# Tuning a minibinder against a DUF6527 family protein

The starting design is a 93-residue minibinder that lays one strand and a helix against its target, a DUF6527 family protein from Microbacteriaceae. Every structure here is modelled, and every verdict on binding is a prediction drawn from the modelled interface, not a measurement.

Target sequence: MTASHLRPQFVELIPAQLAEGVLYISTQYKTAVHLCPCGCGNRSVTPISPAQWALKWDGAEVSLWPSVGNWGFPCKSHYVIRDGRVHWASRWTEAQIERGAQRDRADRQSYYRAVRRPAEPDASGWRRHLPGFLRTAARAIRSHPDDS

Starting binder sequence: MLEKAKEEVLKALEKLMEEAEGKTPEEIVKLLEKFHPKFRKKENGIEYLSSAYFRPVGDDIGIALEVKFIDEEGKTITLLLDFNKKKIYAKEN

Co-folded model of the target and the binder:
Amino acid sequence: MTASHLRPQFVELIPAQLAEGVLYISTQYKTAVHLCPCGCGNRSVTPISPAQWALKWDGAEVSLWPSVGNWGFPCKSHYVIRDGRVHWASRWTEAQIERGAQRDRADRQSYYRAVRRPAEPDASGWRRHLPGFLRTAARAIRSHPDDS
Amino acid sequence: MLEKAKEEVLKALEKLMEEAEGKTPEEIVKLLEKFHPKFRKKENGIEYLSSAYFRPVGDDIGIALEVKFIDEEGKTITLLLDFNKKKIYAKEN
Repeated sequence: MTASHLRPQFVELIPAQLAEGVLYISTQYKTAVHLCPCGCGNRSVTPISPAQWALKWDGAEVSLWPSVGNWGFPCKSHYVIRDGRVHWASRWTEAQIERGAQRDRADRQSYYRAVRRPAEPDASGWRRHLPGFLRTAARAIRSHPDDS
Repeated sequence: MLEKAKEEVLKALEKLMEEAEGKTPEEIVKLLEKFHPKFRKKENGIEYLSSAYFRPVGDDIGIALEVKFIDEEGKTITLLLDFNKKKIYAKEN
């Protein structure tokens, strides 16, 4: 059964038996695991590390960067998980791949900068919260660009 | 009032930051699960979007929460709660 969506589930321990359509996430073991969405039943492991994968969670859906390539599986599945959805890389034409790659490259660069190191507020247009968080946020809310 | 609603959101984020003080990454995830619906849905006419980023910090995993909301003038305000540095940052546009 082919999956088009992966539901996130945070766990202390990755279960011995994985459910189809679930992306299991363990912060203790710094990894995420899912069954290949092609339906082959193989486990895809995506460690969260500087050299491997970064994870974003919007409270409902998870995105992983970079793409997942299961080259050791017979299915050789290759896809991007974005906002919980599986986007198969092998289904694009060369022109679509080029346009998508440019967009994904820009998104990945912005995302990697955000997740590898918290933004430096004075260096990246962020403003440091002053003592009394409400003062800074109230100023940012009431003020237009010149006063923030 | 709009400014009151924005202040309520910011107070909730500040409380979240205080509750996260000294907690492990696992505990912060559980805390965020409890606040998940509060940061995804429209409240008092203000739409909220939140994203938690998981990144390596030394030998541990670090968490930063990005919260965006659009005020009634259509302006995007972004807050970044860095649980590792214990800091909140704000950004317009």

In the binder's first strand, Ala52 and Phe54 form backbone hydrogen bonds with target Trp57 and Leu55. Leu32, Glu33 and His36, on the binder's second helix, gather around the same tryptophan. Elsewhere, the binder's third and fourth strands meet the target's Trp126 to His129 stretch, and its first helix touches target Phe133.

Each variant is made from the best design so far, called the baseline, and compared with it. All mutations are in the binder.

## Variant 1: F54M

Q: Binder Phe54, in the first strand, rests against target Phe10, Thr27, Leu55 and Trp57. What happens with methionine in its place?

A: The variant is far less likely to bind, by the model, and is dropped. No reliable placement on the target emerges. A flexible chain probably fills this largely hydrophobic site less well than a flat ring.

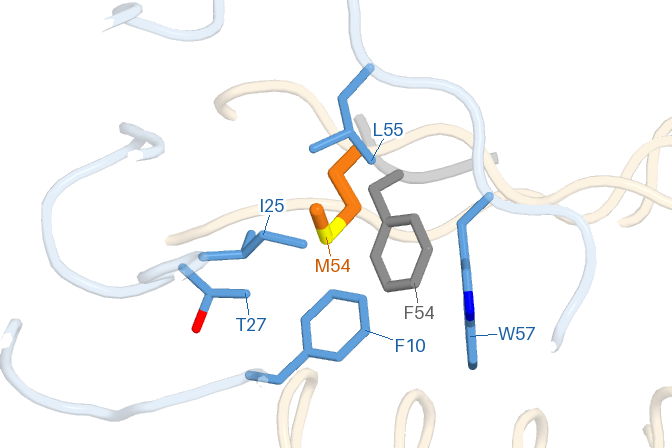
F54M, with the old side chain in gray, the new one in orange, and target Phe10, Ile25, Thr27, Leu55 and Trp57 in blue. In every panel, a dashed line is a polar contact in that particular model; the text follows the consensus of the predictions, so the two can differ.

## Variant 2: I61E and E73Q

Q: Binder Ile61, in the second strand, touches target Thr27 and Ile48, while loop residue Glu73 has no steady partner. How do glutamate at 61 and glutamine at 73 fare?

A: The pair scores far below the baseline and is set aside, its binding mode uncertain. Burying a charge beside target Ile48 is the likelier cause, though neither mutation is tested alone.

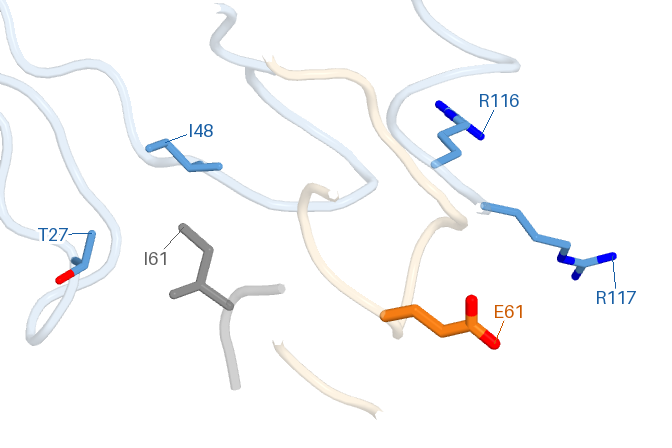
I61E, laid onto the earlier design's pose, with target Thr27, Ile48, Arg116 and Arg117.

## Variant 3: A90L

Q: Ala90, in the binder's fourth strand, shares a backbone hydrogen bond with target Arg127. What does the larger leucine do here?

A: A90L is predicted to be helpful and joins the baseline. The backbone bond persists as the binder shifts: its Leu10 and Glu14 reach target His129, and its Tyr89 meets target Arg127. Binder Leu10 leaves target Phe133, and binder His36 loses a hydrogen bond to target Gly59. The leucine adds no contact itself, so the benefit may be indirect.

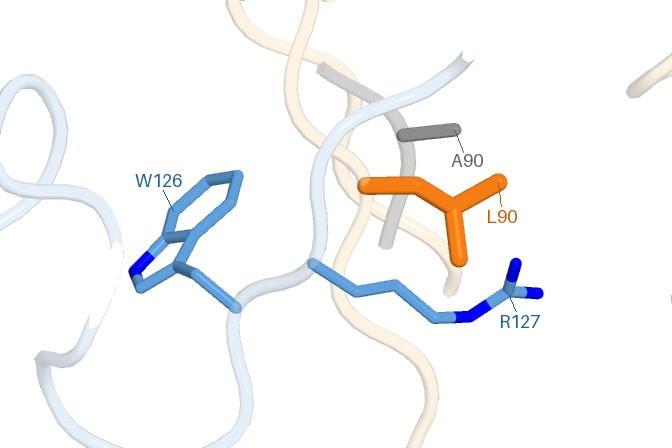
A90L beside target Trp126 and Arg127.

## Variant 4: F54M

Q: With Leu90 in place, binder Phe54 still sits among target Phe10, Thr27, Leu55 and Trp57. How does methionine fare in this setting?

A: The calculation disfavors it, so Phe54 stays. Met54 keeps target Phe10 and Leu55, including the backbone bond, but loses Thr27 and Trp57. The ring's breadth seems necessary to span the site.

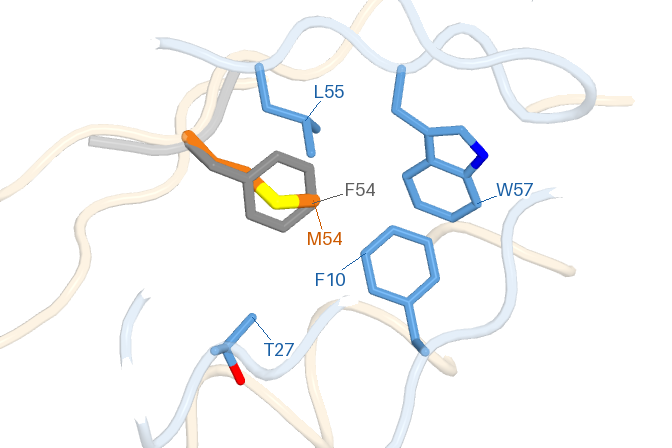
F54M among target Phe10, Thr27, Leu55 and Trp57.

## Variant 5: L32M and S50N

Q: Binder Leu32, on the second helix, leans on target Trp57, and Ser50, in the binder's first strand, grazes target Asp58. What if they become methionine and asparagine?

A: Together they are predicted to be very harmful, and neither is kept. The model cannot place this binder with confidence. Disturbed packing around the tryptophan is plausible, but either mutation could be responsible.

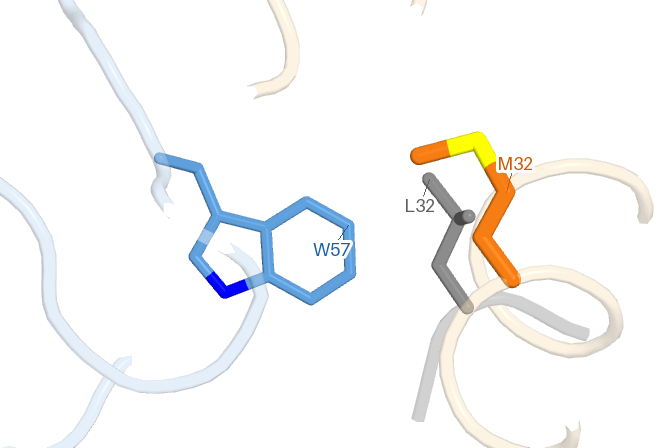
L32M next to target Trp57.

## Variant 6: P56N and K87N

Q: Binder Pro56, in the first strand, contacts target Ser49 and Pro50. Binder Lys87, in the fourth, lies against the similarly charged target Arg128. What follows when both become asparagine?

A: By the model, binding becomes far less likely, and the baseline stands. No dependable complex forms, so contacts cannot assign the blame. Any relief of charge repulsion is apparently outweighed.

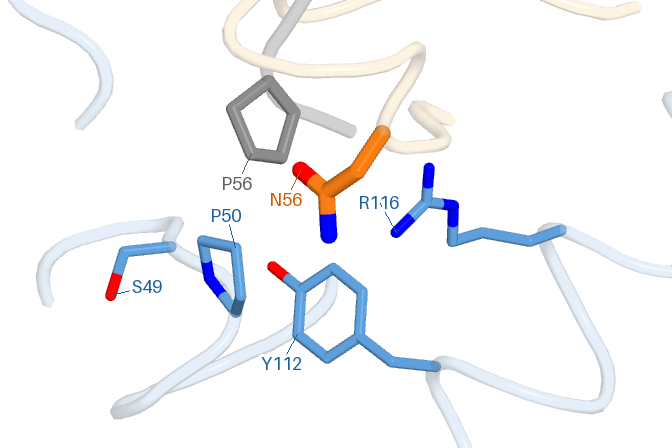
P56N, laid onto the earlier design's pose, with target Ser49, Pro50, Tyr112 and Arg116.

## Variant 7: F54Q

Q: Binder Phe54 bridges target Phe10, Leu55, Trp57 and the polar Thr27. How does glutamine suit this site?

A: It scores far below the baseline and is discarded. Gln54 keeps target Leu55 and hydrogen-bonds to Thr27, but loses Phe10 and Trp57. Binder Val29 and Leu32 also lose target Trp57, and binder Glu26 loses its bond to target Thr27. A new polar bond seems a poor trade for aromatic packing.

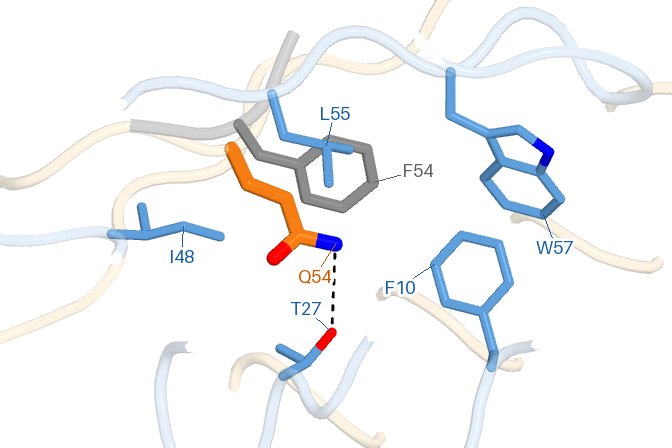
F54Q with target Phe10, Thr27, Ile48, Leu55 and Trp57.

## Variant 8: L79W

Q: Leu79, in the binder's third strand, has no lasting contact with the target. What does a bulky tryptophan change?

A: It is predicted to be harmless but no real gain, so Leu79 remains. Trp79 only brushes target Trp126, probably burying too little surface to matter.

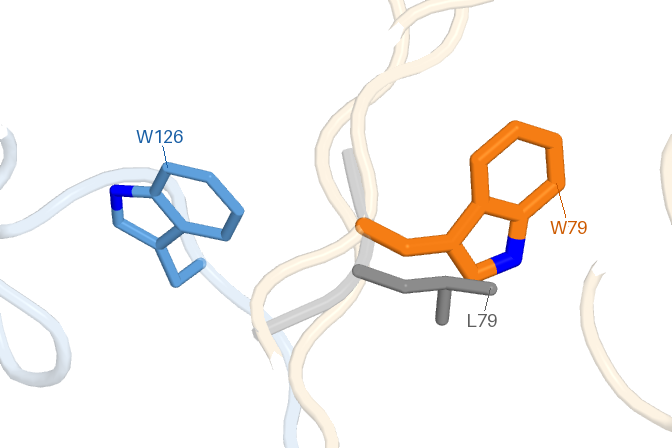
L79W near target Trp126.

## Variant 9: E3R and E14D

Q: On the binder's first helix, Glu3 hydrogen-bonds to target Ser148 and Glu14 to target His129. What comes of reversing the first charge and shortening the second side chain?

A: The pair is strongly disfavored by the calculation and left behind. Both bonds vanish, and Asp14 merely skims target Ile141. The binder shifts, gaining contacts with target Asp58 and Tyr111 but losing packing against Trp126 and His129. These losses may explain the drop, though the mutations' shares are unknown.

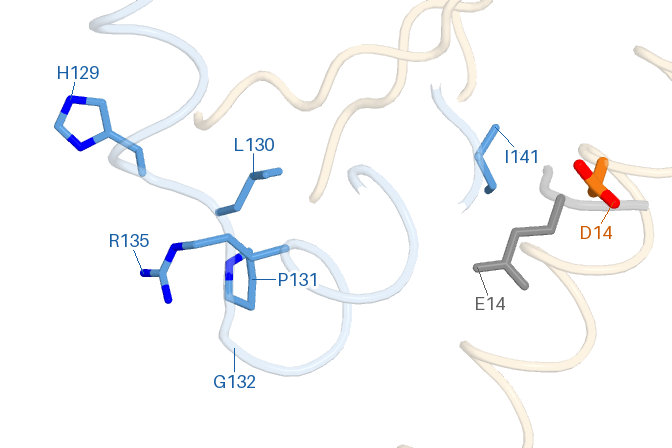
E14D with target His129, Leu130, Pro131, Gly132, Arg135 and Ile141.

## Variant 10: E26Q and H36F

Q: On the binder's second helix, Glu26 hydrogen-bonds to target Thr27 and the Gln28 backbone, while His36 covers target Trp57, Asp58 and Gly59. How do glutamine at 26 and phenylalanine at 36 compare?

A: This variant scores above the baseline, and both mutations carry forward. Gln26 gives up the bonds and makes only faint contact with target Thr27. Phe36 covers the same residues as histidine did. A more hydrophobic ring may suit the tryptophan better, but neither mutation can be credited alone.

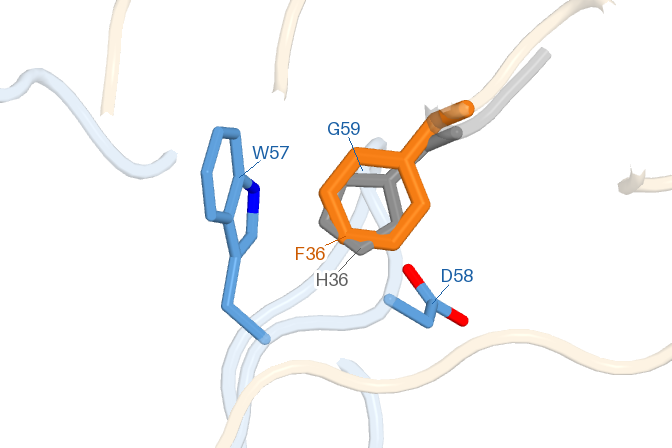
H36F against target Trp57, Asp58 and Gly59.

## Variant 11: F36L

Q: Binder Phe36 now lies over target Trp57, Asp58 and Gly59. What happens with leucine, which is hydrophobic but not aromatic?

A: The variant is less likely to bind, by the model, and Phe36 is retained. Leu36 reaches the same residues, while a salt bridge from binder Glu92 to target Arg127 disappears. A flat ring may fit this surface more closely than a branched chain.

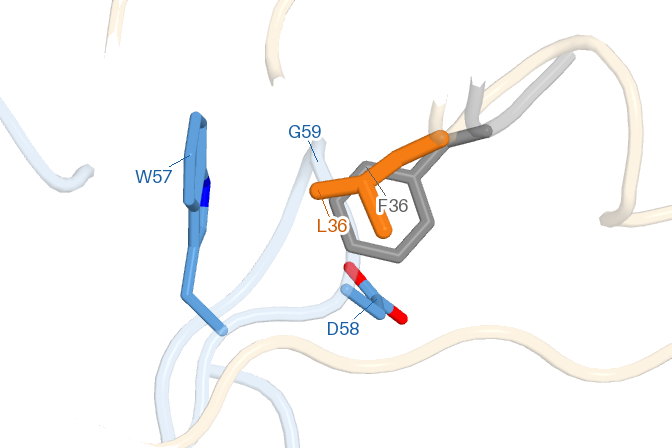
F36L against target Trp57, Asp58 and Gly59.

## Variant 12: P56G

Q: Pro56, in the binder's first strand, sits against target Ser49 and Pro50. What is the effect of glycine, which has no side chain?

A: The calculation favors P56G, and it enters the baseline. Gly56 only lightly touches target Ile48, Ser49 and Pro50, and binder Glu14 and Glu92 lose target Pro131 and Arg127, respectively. The contacts do not explain the gain. Removing proline's backbone constraint may let the strand settle more comfortably.

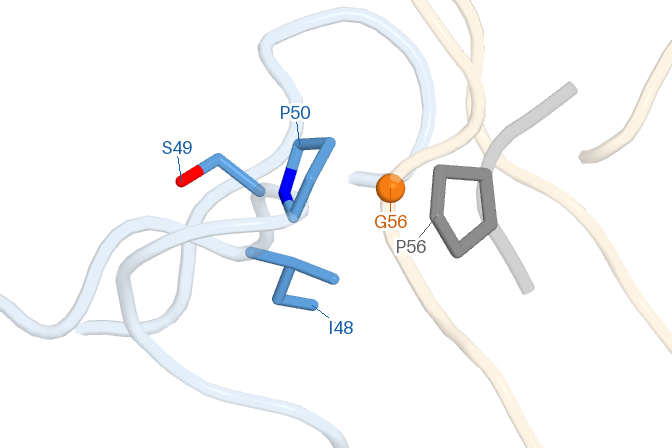
P56G beside target Ile48, Ser49 and Pro50.

## Variant 13: F36Y

Q: Tyrosine adds a hydroxyl to the ring that binder Phe36 holds against target Trp57, Asp58 and Gly59. How does it fare?

A: It scores about level with the baseline, which keeps Phe36. Tyr36 preserves the packing and adds a hydrogen bond to the backbone of target Trp57. That bond perhaps only repays the cost of taking the hydroxyl out of water.

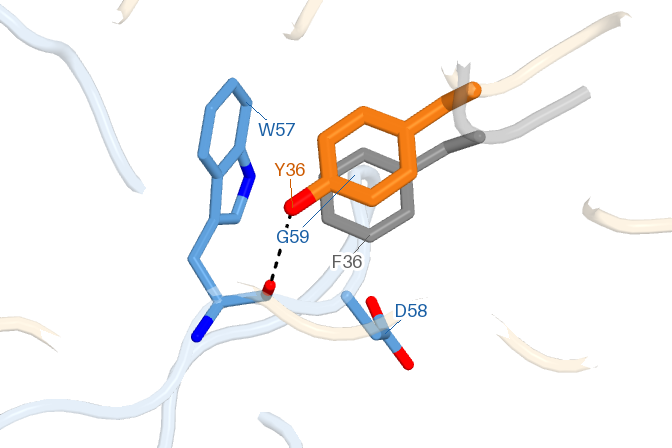
F36Y with target Trp57, Asp58 and Gly59.

## Variant 14: K87L

Q: In the current baseline, Lys87 on the binder's fourth strand has no steady target partner. What if it becomes leucine?

A: K87L is predicted to be very harmful and is not adopted. The model finds no trustworthy arrangement, and the contacts offer no explanation. The lysine may matter to the binder's own fold or surface polarity.

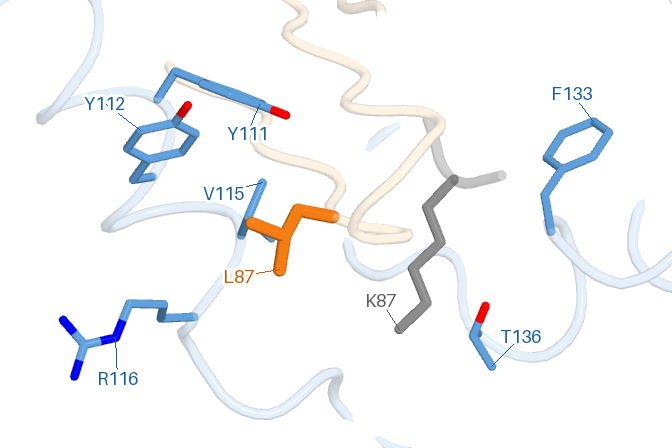
K87L, laid onto the earlier design's pose, with target Tyr111, Tyr112, Val115, Arg116, Phe133 and Thr136.

## Variant 15: E92D

Q: Glu92, in a loop at the binder's end, currently makes no persistent target contact. How does the shorter aspartate compare?

A: It scores below the baseline, so glutamate stays. The binder shifts, with Asp92 just reaching target Arg127. Shorter reach may play a part, but no steady contact is lost to account for the result.

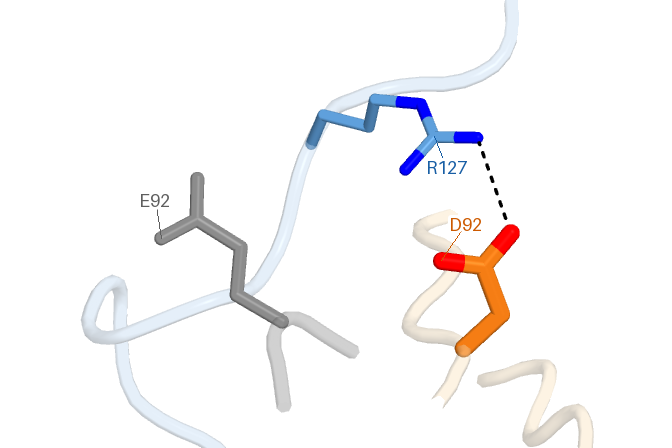
E92D near target Arg127, with the old binder laid onto the new pose.

## Variant 16: F36N

Q: What happens when binder Phe36, resting on target Trp57, Asp58 and Gly59, becomes a small, polar asparagine?

A: The calculation strongly disfavors the change, and the baseline holds. The binder moves, leaving Asn36 in glancing contact with target His144 and parting binder Leu32 from target Trp57. Contacts appear with target Pro118, Arg127 and Pro131, but they apparently cannot replace the cover over the tryptophan.

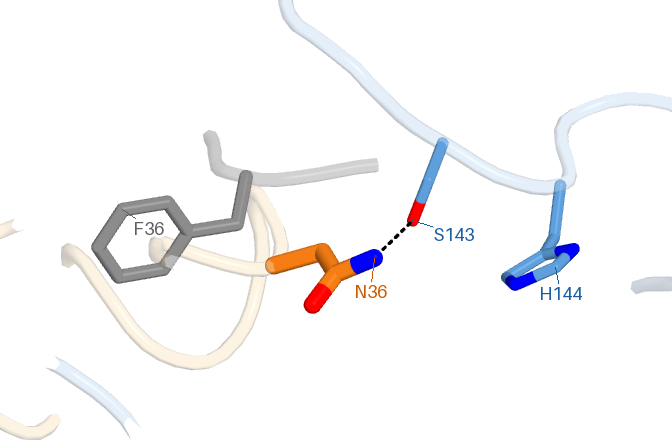
F36N near target Ser143 and His144, with the old binder laid onto the new pose.

## Variant 17: L10R

Q: Leu10, on the binder's first helix, has no stable target contact at this stage. What does a charged arginine do there?

A: By the model, this binder is less likely to bind, and Leu10 is kept. In a shifted pose, Arg10 grazes target Ile141, while binder Arg40 and Leu90 gain packing with target Asp58 and Ile141, respectively. These gains leave the decline unexplained; leucine may support the binder's own packing.

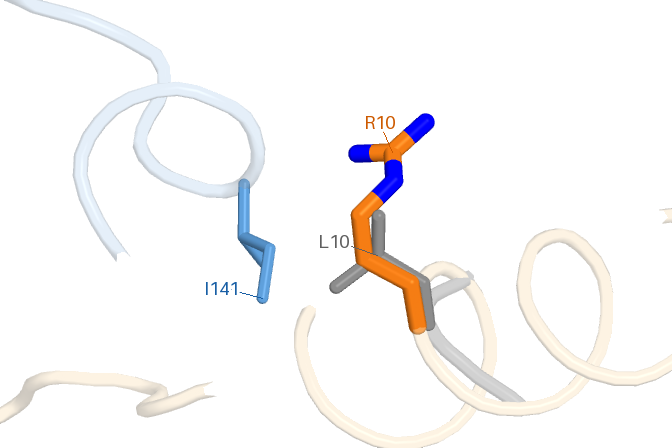
L10R near target Ile141, with the old binder laid onto the new pose.

## The final design

The best design carries E26Q, H36F, P56G and A90L. It scores far above the start, and its interface is predicted with confidence.

Final binder sequence: MLEKAKEEVLKALEKLMEEAEGKTPQEIVKLLEKFFPKFRKKENGIEYLSSAYFRGVGDDIGIALEVKFIDEEGKTITLLLDFNKKKIYLKEN

The strand pairing and the cluster around target Trp57 survive. The early contacts with target Trp126 to His129 no longer feature. Instead, binder Ala64 and Leu80 meet target Tyr111, binder Arg55 hydrogen-bonds to target Tyr112, and binder Lys85 and Tyr89 touch target Val115.

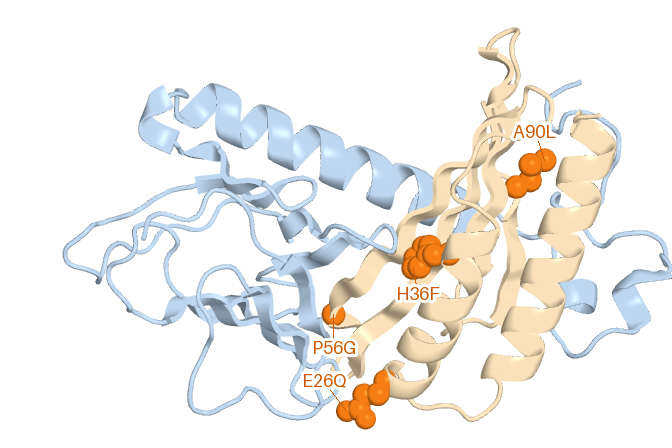
The final complex, with the target in pale blue, the binder in pale orange and the side chains that differ from the start as orange spheres.

## What this target wants

The predictions favor a binder strand that pairs with target Leu55 and Trp57 through the backbones of positions 54 and 52. Phenylalanine is preferred at 54, where it spans target Phe10, Thr27, Leu55 and Trp57. Binder position 36 does best with phenylalanine or tyrosine over target Trp57 to Gly59. Hydrophobic Leu32 and Ile61 in the binder also appear worth keeping, although that evidence comes from paired mutations.

Around this core, the calculation favors glycine over proline at binder position 56 and leucine over alanine at 90, probably for indirect reasons.

The predictions argue against trading the binder's rings at 54 and 36 for aliphatic or amide side chains, even when a hydrogen bond is gained. They also warn against treating binder residues without steady target contacts as free to change: Leu10, Lys87 and Glu92 each score above their tested replacements.